Scientist: How does a nanobody grip a surface where acidic side chains sit among hydrophobic ones and exposed backbone? That is the problem at this site on an oxidoreductase molybdopterin-binding domain-containing protein from Thermoplasmata.

The target is: MNKKEAIVSAVAFFLLATGITSNAYLHLRHIEKGDYISIGNEKVYIDDIFETCGIMTFEVNEKGVMKNYTGALLSDIINMSHIENPQEHKYVIIASDGYQKTVEWKDMMNGIITEEKRIIFPNLPRAFWIRDVIKIEVM

The starting nanobody is: EVQLQASGGGLVQAGGSLRLSCAASRSLSDFRYTGWYRQAPGKQRELVASINRVGRTAYPDSVKGRFAISRDNAENTVYLQMNSLKPEDTAVYYCNTQDRKRREFWGQGTQVTVSS

This is the structural model for those sequences.
């Protein structure tokens, strides 16, 4: 193999390895990070939420049975998402099936998201306890 | 693979204070969060304090302002300072942690008894 052919082959291998490595990294990053929700245009990973946001448990009465829900404070999640003046916004909680509810900042201060992506608002009706949350829009 | 050793429980009069310790067999940086739970006879186990990897703390209203969770990363230990104790705080207290793979680890309980 002459020197020119060796150089061309090495450059080609490097470009392929860089491309494969970049795709593998993005794929592995997504797999390793796991579930996320979108806050506006920003993906917020559940694992990052549980590492950085306050963790709370609410005991609630579900038709005569007391049940505990543990999750991360929604107000902390909004604060980590760099939304200006969070108290001045409304928030639309959107499920994977398109079901949605609009809440105010005061509700976000009293709500949590579980690791299973269910939002619990102990002070709101059960219709607001949305399962399979994929997105929170900021209005 | 993770061992948690809770200690510091005891008998105390109402209005008194206690400090619980939870020593971990691994670096606290390996955990997503660490929490203190309590369970009184006939009741469900409830969280009374949590601290996550970056130091963010949270408390239920029943203990807010009276309990404080903290940590010492050099000693791999999480503390629960309990002030203004009430008879209603009588319970077995457990520490718990979760690693980055969502595996939970529980310590042995330590009894706290608050007399009137």

Colleague: All structures and binding effects here are computed, not measured. Numbering runs sequentially along each chain, and residues are the binder's unless marked as the target's. At the start, R32, R53, R56, R100 and R102 pair with target carboxylates, while Y33, L47 and A58 lie along target residues G54 to T57.

Scientist: In the first trial, is N52V an upgrade?

Colleague: Yes, a predicted upgrade. N52, in CDR2, hydrogen-bonds to the backbone of target E51, T52 and C53. Valine gives up those bonds but still rests against target E51 and T52 and adds target I55, while R56 gains a bond to the target T52 backbone. Nonpolar packing may pay better here than burying an amide. This becomes the parent sequence, on which further swaps are made and judged.

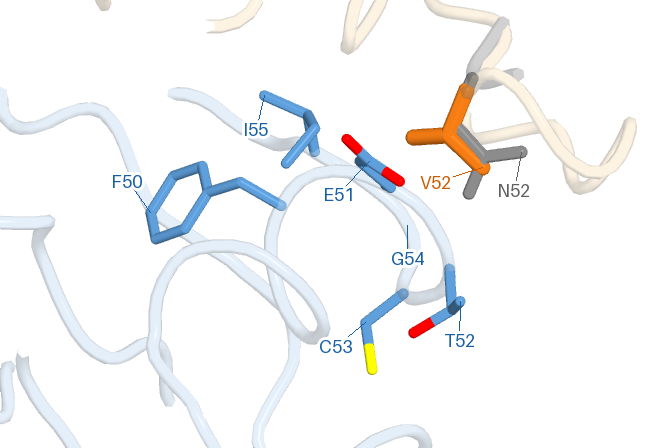
N52V beside target E51, T52 and I55, with the old side chain gray, the new one orange and target residues blue. The close-ups each come from a single predicted structure, whose polar contacts are dashed; a bond that most other predictions lack is treated as absent in the text.

Scientist: Tell me if Y33F/R56F/R102I compromises binding.

Colleague: Yes, predicted binding is badly compromised. In the parent sequence, Y33 contacts target F50 and I55, R56 pairs with target D76, and R102 with target D47 and E115. The variant cannot be placed reliably, so blaming the two lost charges is only an inference.

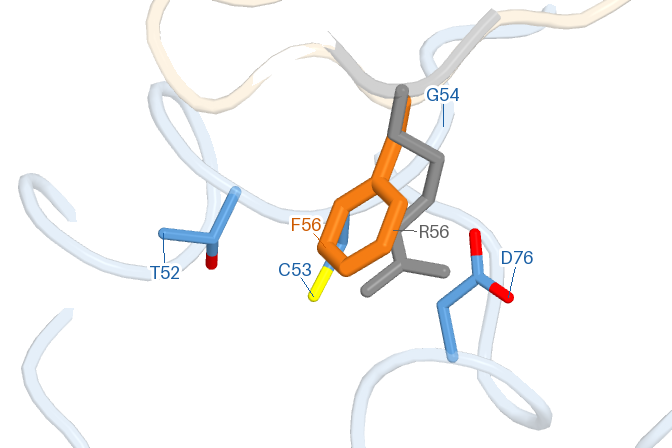
R56F laid onto the parent sequence's pose, near target C53 and D76.

Scientist: Weaker or stronger: the binder with R32K/Y33I/S50N?

Colleague: Much weaker, as modelled. The swaps alter R32's salt bridges to target D47 and E115, Y33's aromatic contact, and S50's hydrogen bond to the target I55 backbone. No trustworthy structure emerges to show which matters.

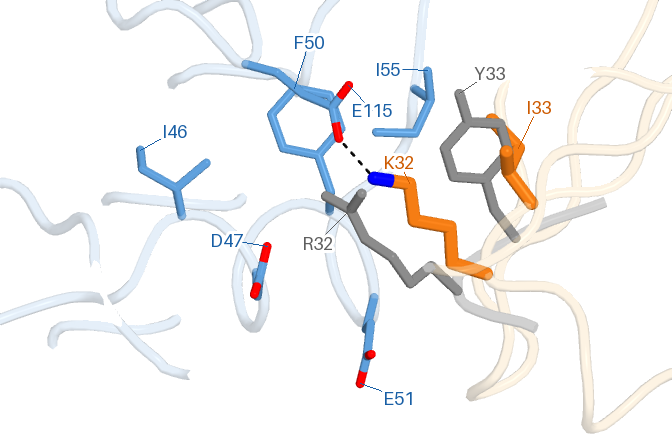
R32K and Y33I with target D47, F50, I55 and E115.

Scientist: Does V52N/Q98L/R102K favour binding or disfavour it?

Colleague: It strongly disfavours it in the prediction. It undoes the valine swap, replaces a glutamine that only grazes target E115, and changes the group pairing with target D47 and E115. The new contacts are uncertain, and no single swap can be blamed.

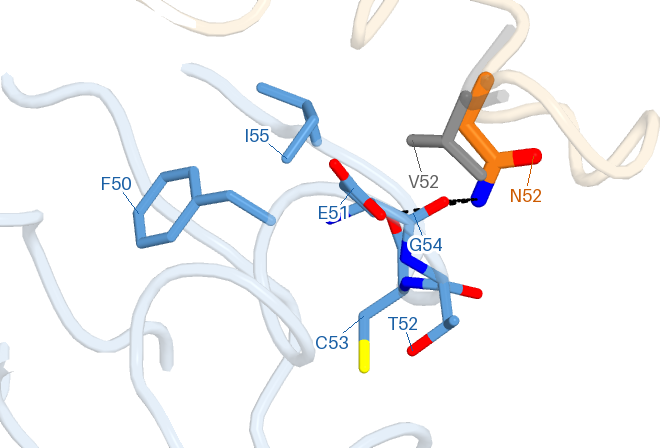
V52N with target E51, T52, C53 and I55.

Scientist: Is R32K/Y59L/R102D an upgrade?

Colleague: No, a large predicted downgrade, with no dependable binding geometry. Y59 only brushes target M56, but both arginines pair with target D47 and E115. Aspartate would plausibly repel those acids, though this trial doesn't isolate it.

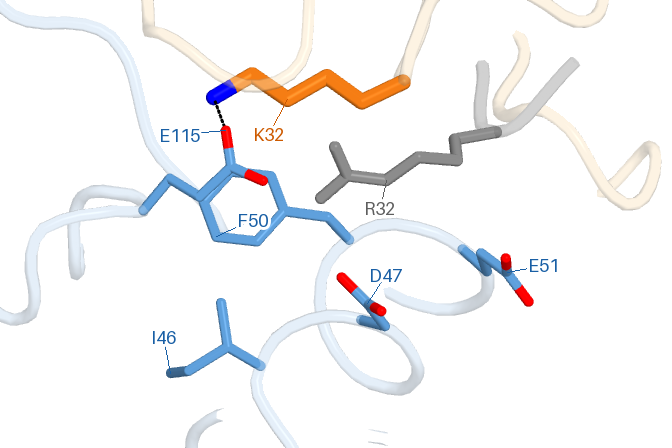
R32K with target D47, F50 and E115.

Scientist: Tell me if R53Y/R56V/R102Y compromises binding.

Colleague: Yes, severely, by prediction. These arginines form salt bridges with target E51, D76, D47 and E115, which neutral replacements cannot do. That is a likely cause, although the variant's placement is unresolved.

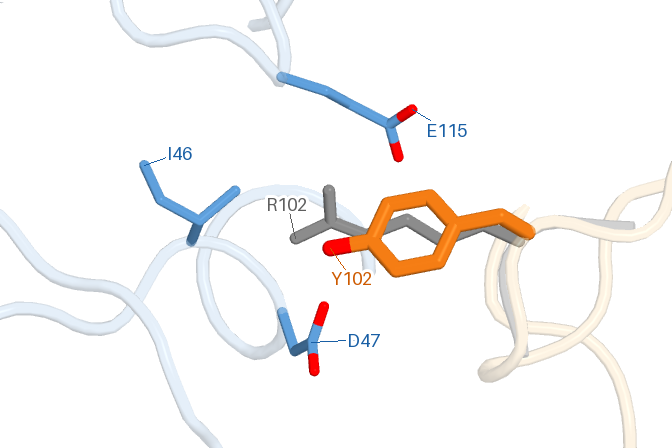
R102Y laid onto the parent sequence's pose, near target D47 and E115.

Scientist: Weaker or stronger: the binder with R56N alone?

Colleague: Far weaker, as computed. Asparagine keeps the hydrogen bond to the target T52 backbone, but loses the contact with target C53 and the salt bridge to target D76. This CDR2 position seems to need arginine's charge, its reach, or both.

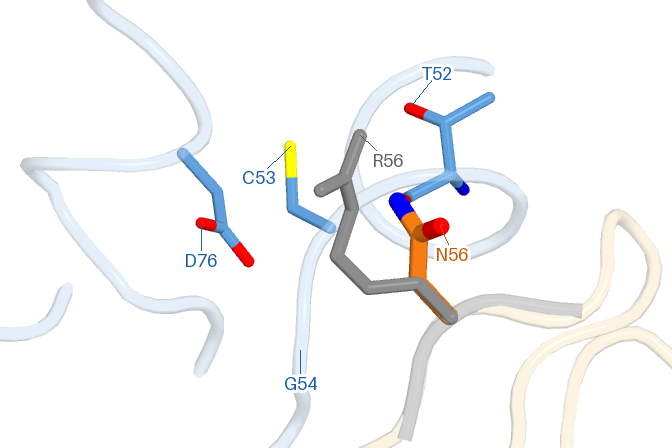
R56N with target T52, C53 and D76.

Scientist: Does S50N/V52A/R53K favour binding or disfavour it?

Colleague: It is predicted to favour it. N50 touches target I55 without serine's hydrogen bond, A52 contacts only target T52, and K53 keeps arginine's salt bridge and backbone bond to target E51. V54 gains contact with target E51, while R56 loses its bond to target T52 and P60 leaves target M56. Perhaps alanine lets CDR2 settle closer to the target helix, but the credit belongs to the trio. All three swaps enter the parent sequence.

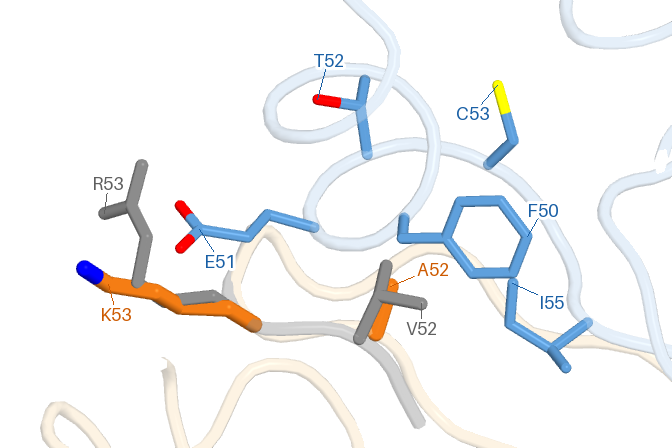
V52A and R53K with target E51, T52 and I55.

Scientist: Is K53Y an upgrade?

Colleague: No, a steep downgrade in predicted binding. Tyrosine retains the backbone bond and packing with target E51, but not the salt bridge. R56 and P60 recover their earlier contacts without rescuing it, which suggests that the positive charge matters.

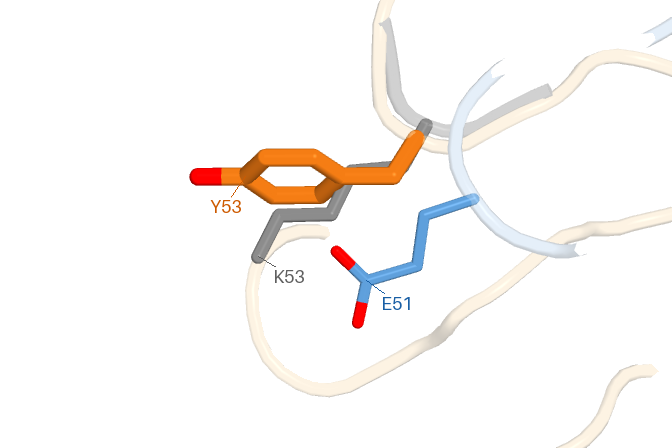
K53Y with target E51.

Scientist: Tell me if N50S/A52N/R103Q compromises binding.

Colleague: Yes, modelled binding is compromised. S50 and N52 restore their hydrogen bonds to the target backbone, and position 103 has no lasting contact either way. However, V54 loses its backbone bond and packing with target E51, and R102 its salt bridge to target E115, which may outweigh the gains.

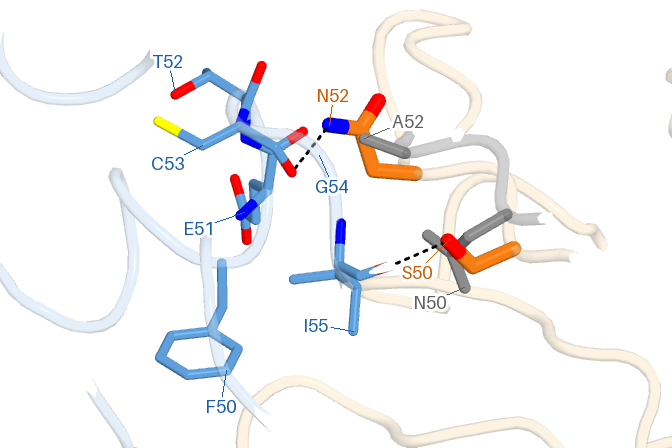
A52N and N50S with target E51, T52, C53 and I55.

Scientist: Weaker or stronger: the binder with R32K/N50S/A52N?

Colleague: Neither, by prediction, so the parent sequence stays. S50 and N52 again bond to the target backbone, and V54 loses its packing against target E51. K32 keeps both salt bridges, R56 adds contact with target G54, and R100 gains a salt bridge to target D48 and packing against target E51. These additions may offset a cost of N52.

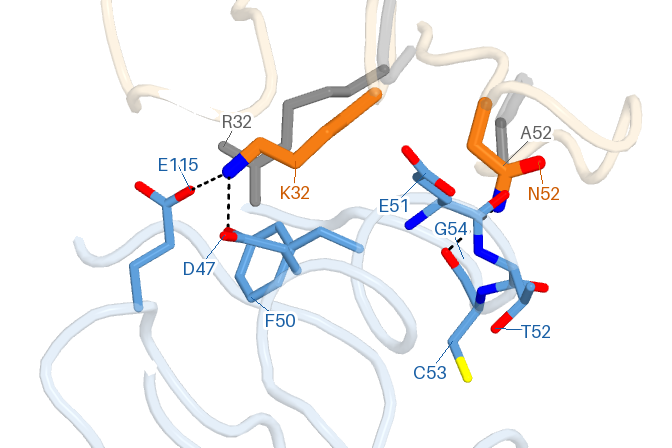
R32K and A52N with target D47, E51, T52 and E115.

Scientist: Does R32I/T57L/R102K favour binding or disfavour it?

Colleague: It heavily disfavours computed binding, and no reliable complex results. Binder T57 hardly reaches target G54, whereas both arginines engage target D47 and E115. Removing one charge and reshaping the other could undo that cluster.

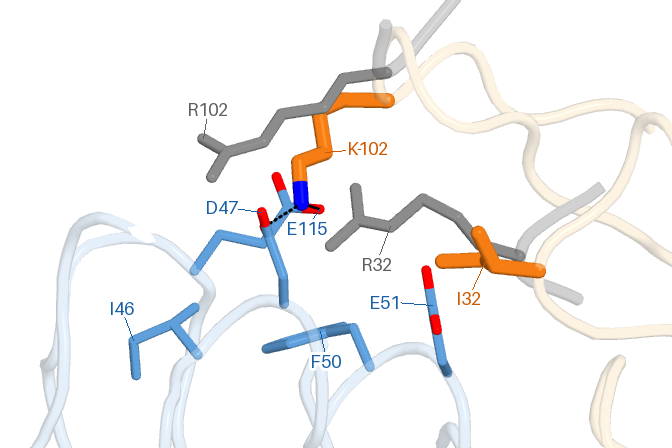
R32I and R102K with target D47, F50 and E115.

Scientist: Is K53T/V54N/T57L an upgrade?

Colleague: No, a major downgrade is expected. Positions 53 and 54 keep their backbone bonds to target E51 but stop packing against it, and K53's salt bridge goes. N54 adds a bond to the target T52 backbone, and L57 stays peripheral. The lost charge echoes K53Y, though the other swaps may contribute.

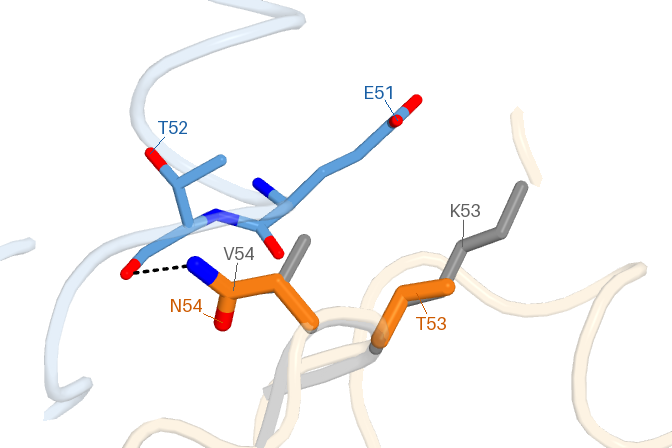
V54N and K53T with target E51 and T52.

Scientist: Tell me if N50S alone compromises binding.

Colleague: No, predicted binding is intact and about the same. Serine keeps contact with target I55 and bonds to its backbone, and P60 regains target M56. The contacts don't explain why these additions bring no benefit. The parent sequence keeps N50.

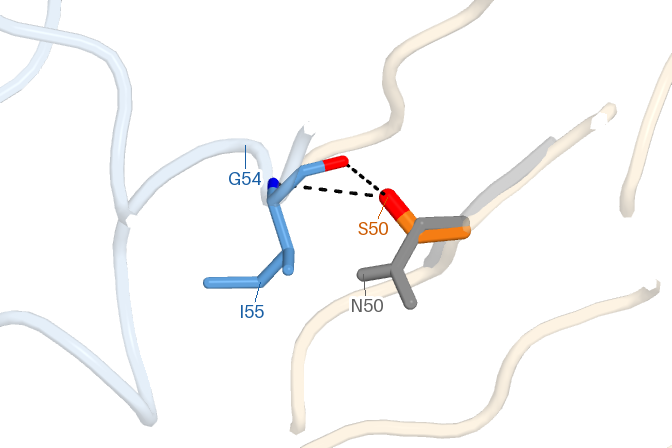
N50S with target G54 and I55.

Scientist: Weaker or stronger: the binder with A52G?

Colleague: Much weaker, in the model. Alanine rests against target T52, while glycine only skims target E51. V54's backbone bond and packing with target E51 disappear, as does R100's salt bridge to it. The methyl group may both fill space and restrain the loop.

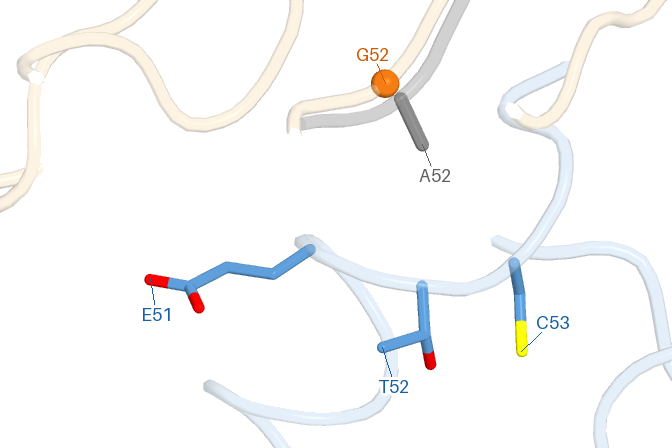
A52G with target E51, T52 and C53.

Scientist: Does A52N alone favour binding or disfavour it?

Colleague: It disfavours it, as predicted. Asparagine bonds to the backbone of target E51, T52 and C53, but K53 and V54 lose their own backbone bonds to target E51, and V54 its packing there. The larger side chain seems to make its bonds at its neighbours' expense.

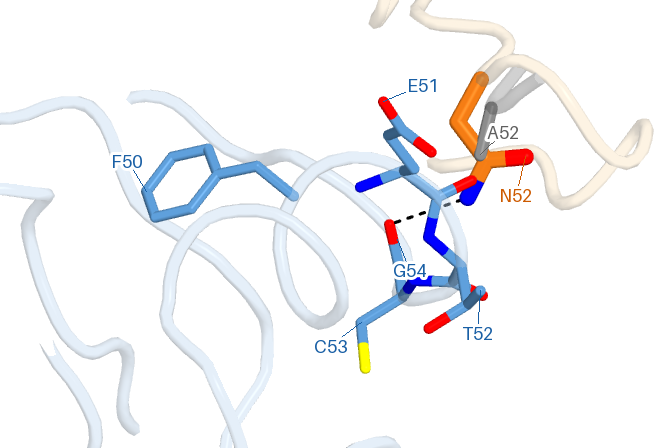
A52N with target E51, T52 and C53.

Scientist: Which design comes out best overall?

Colleague: The one carrying S50N/N52A/R53K relative to the start. Its predicted binding is far better than the starting nanobody's, with moderate confidence in the modelled interface.

Its sequence is: EVQLQASGGGLVQAGGSLRLSCAASRSLSDFRYTGWYRQAPGKQRELVANIAKVGRTAYPDSVKGRFAISRDNAENTVYLQMNSLKPEDTAVYYCNTQDRKRREFWGQGTQVTVSS

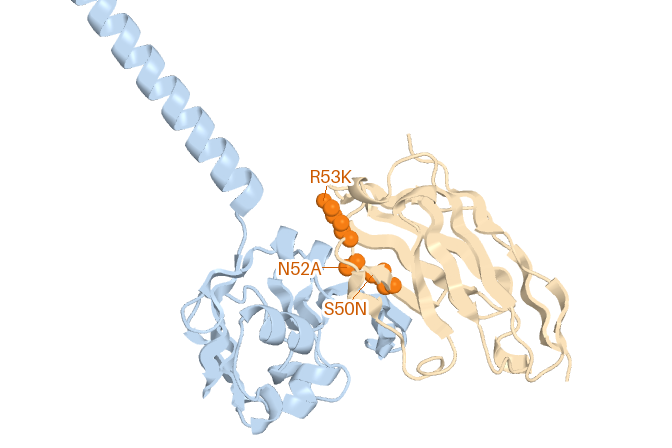
The final complex, with the target pale blue, the binder pale orange and the side chains changed by S50N/N52A/R53K as orange spheres.

Scientist: So what does this target want from a binder?

Colleague: The predictions favour long, positive side chains facing its acids. Single swaps support this best at position 53, where lysine or arginine meets target E51, and at R56, opposite target D76. R100 also pairs with target E51, and R32 and R102 with target D47 and E115, though those two change only in combinations. Lysine at 32 is tolerated in one of them.

At 52 they favour a small nonpolar side chain, alanine or valine, against target T52, while position 50 accepts serine or asparagine. Y33, L47, V54 and A58 supply further packing, and Y37 hydrogen-bonds to target T57, but their individual worth is untested. The things to avoid are neutralising or reversing the interface charges, putting glycine at 52, and adding side-chain hydrogen bonds that cost CDR2 its backbone pairing with target E51.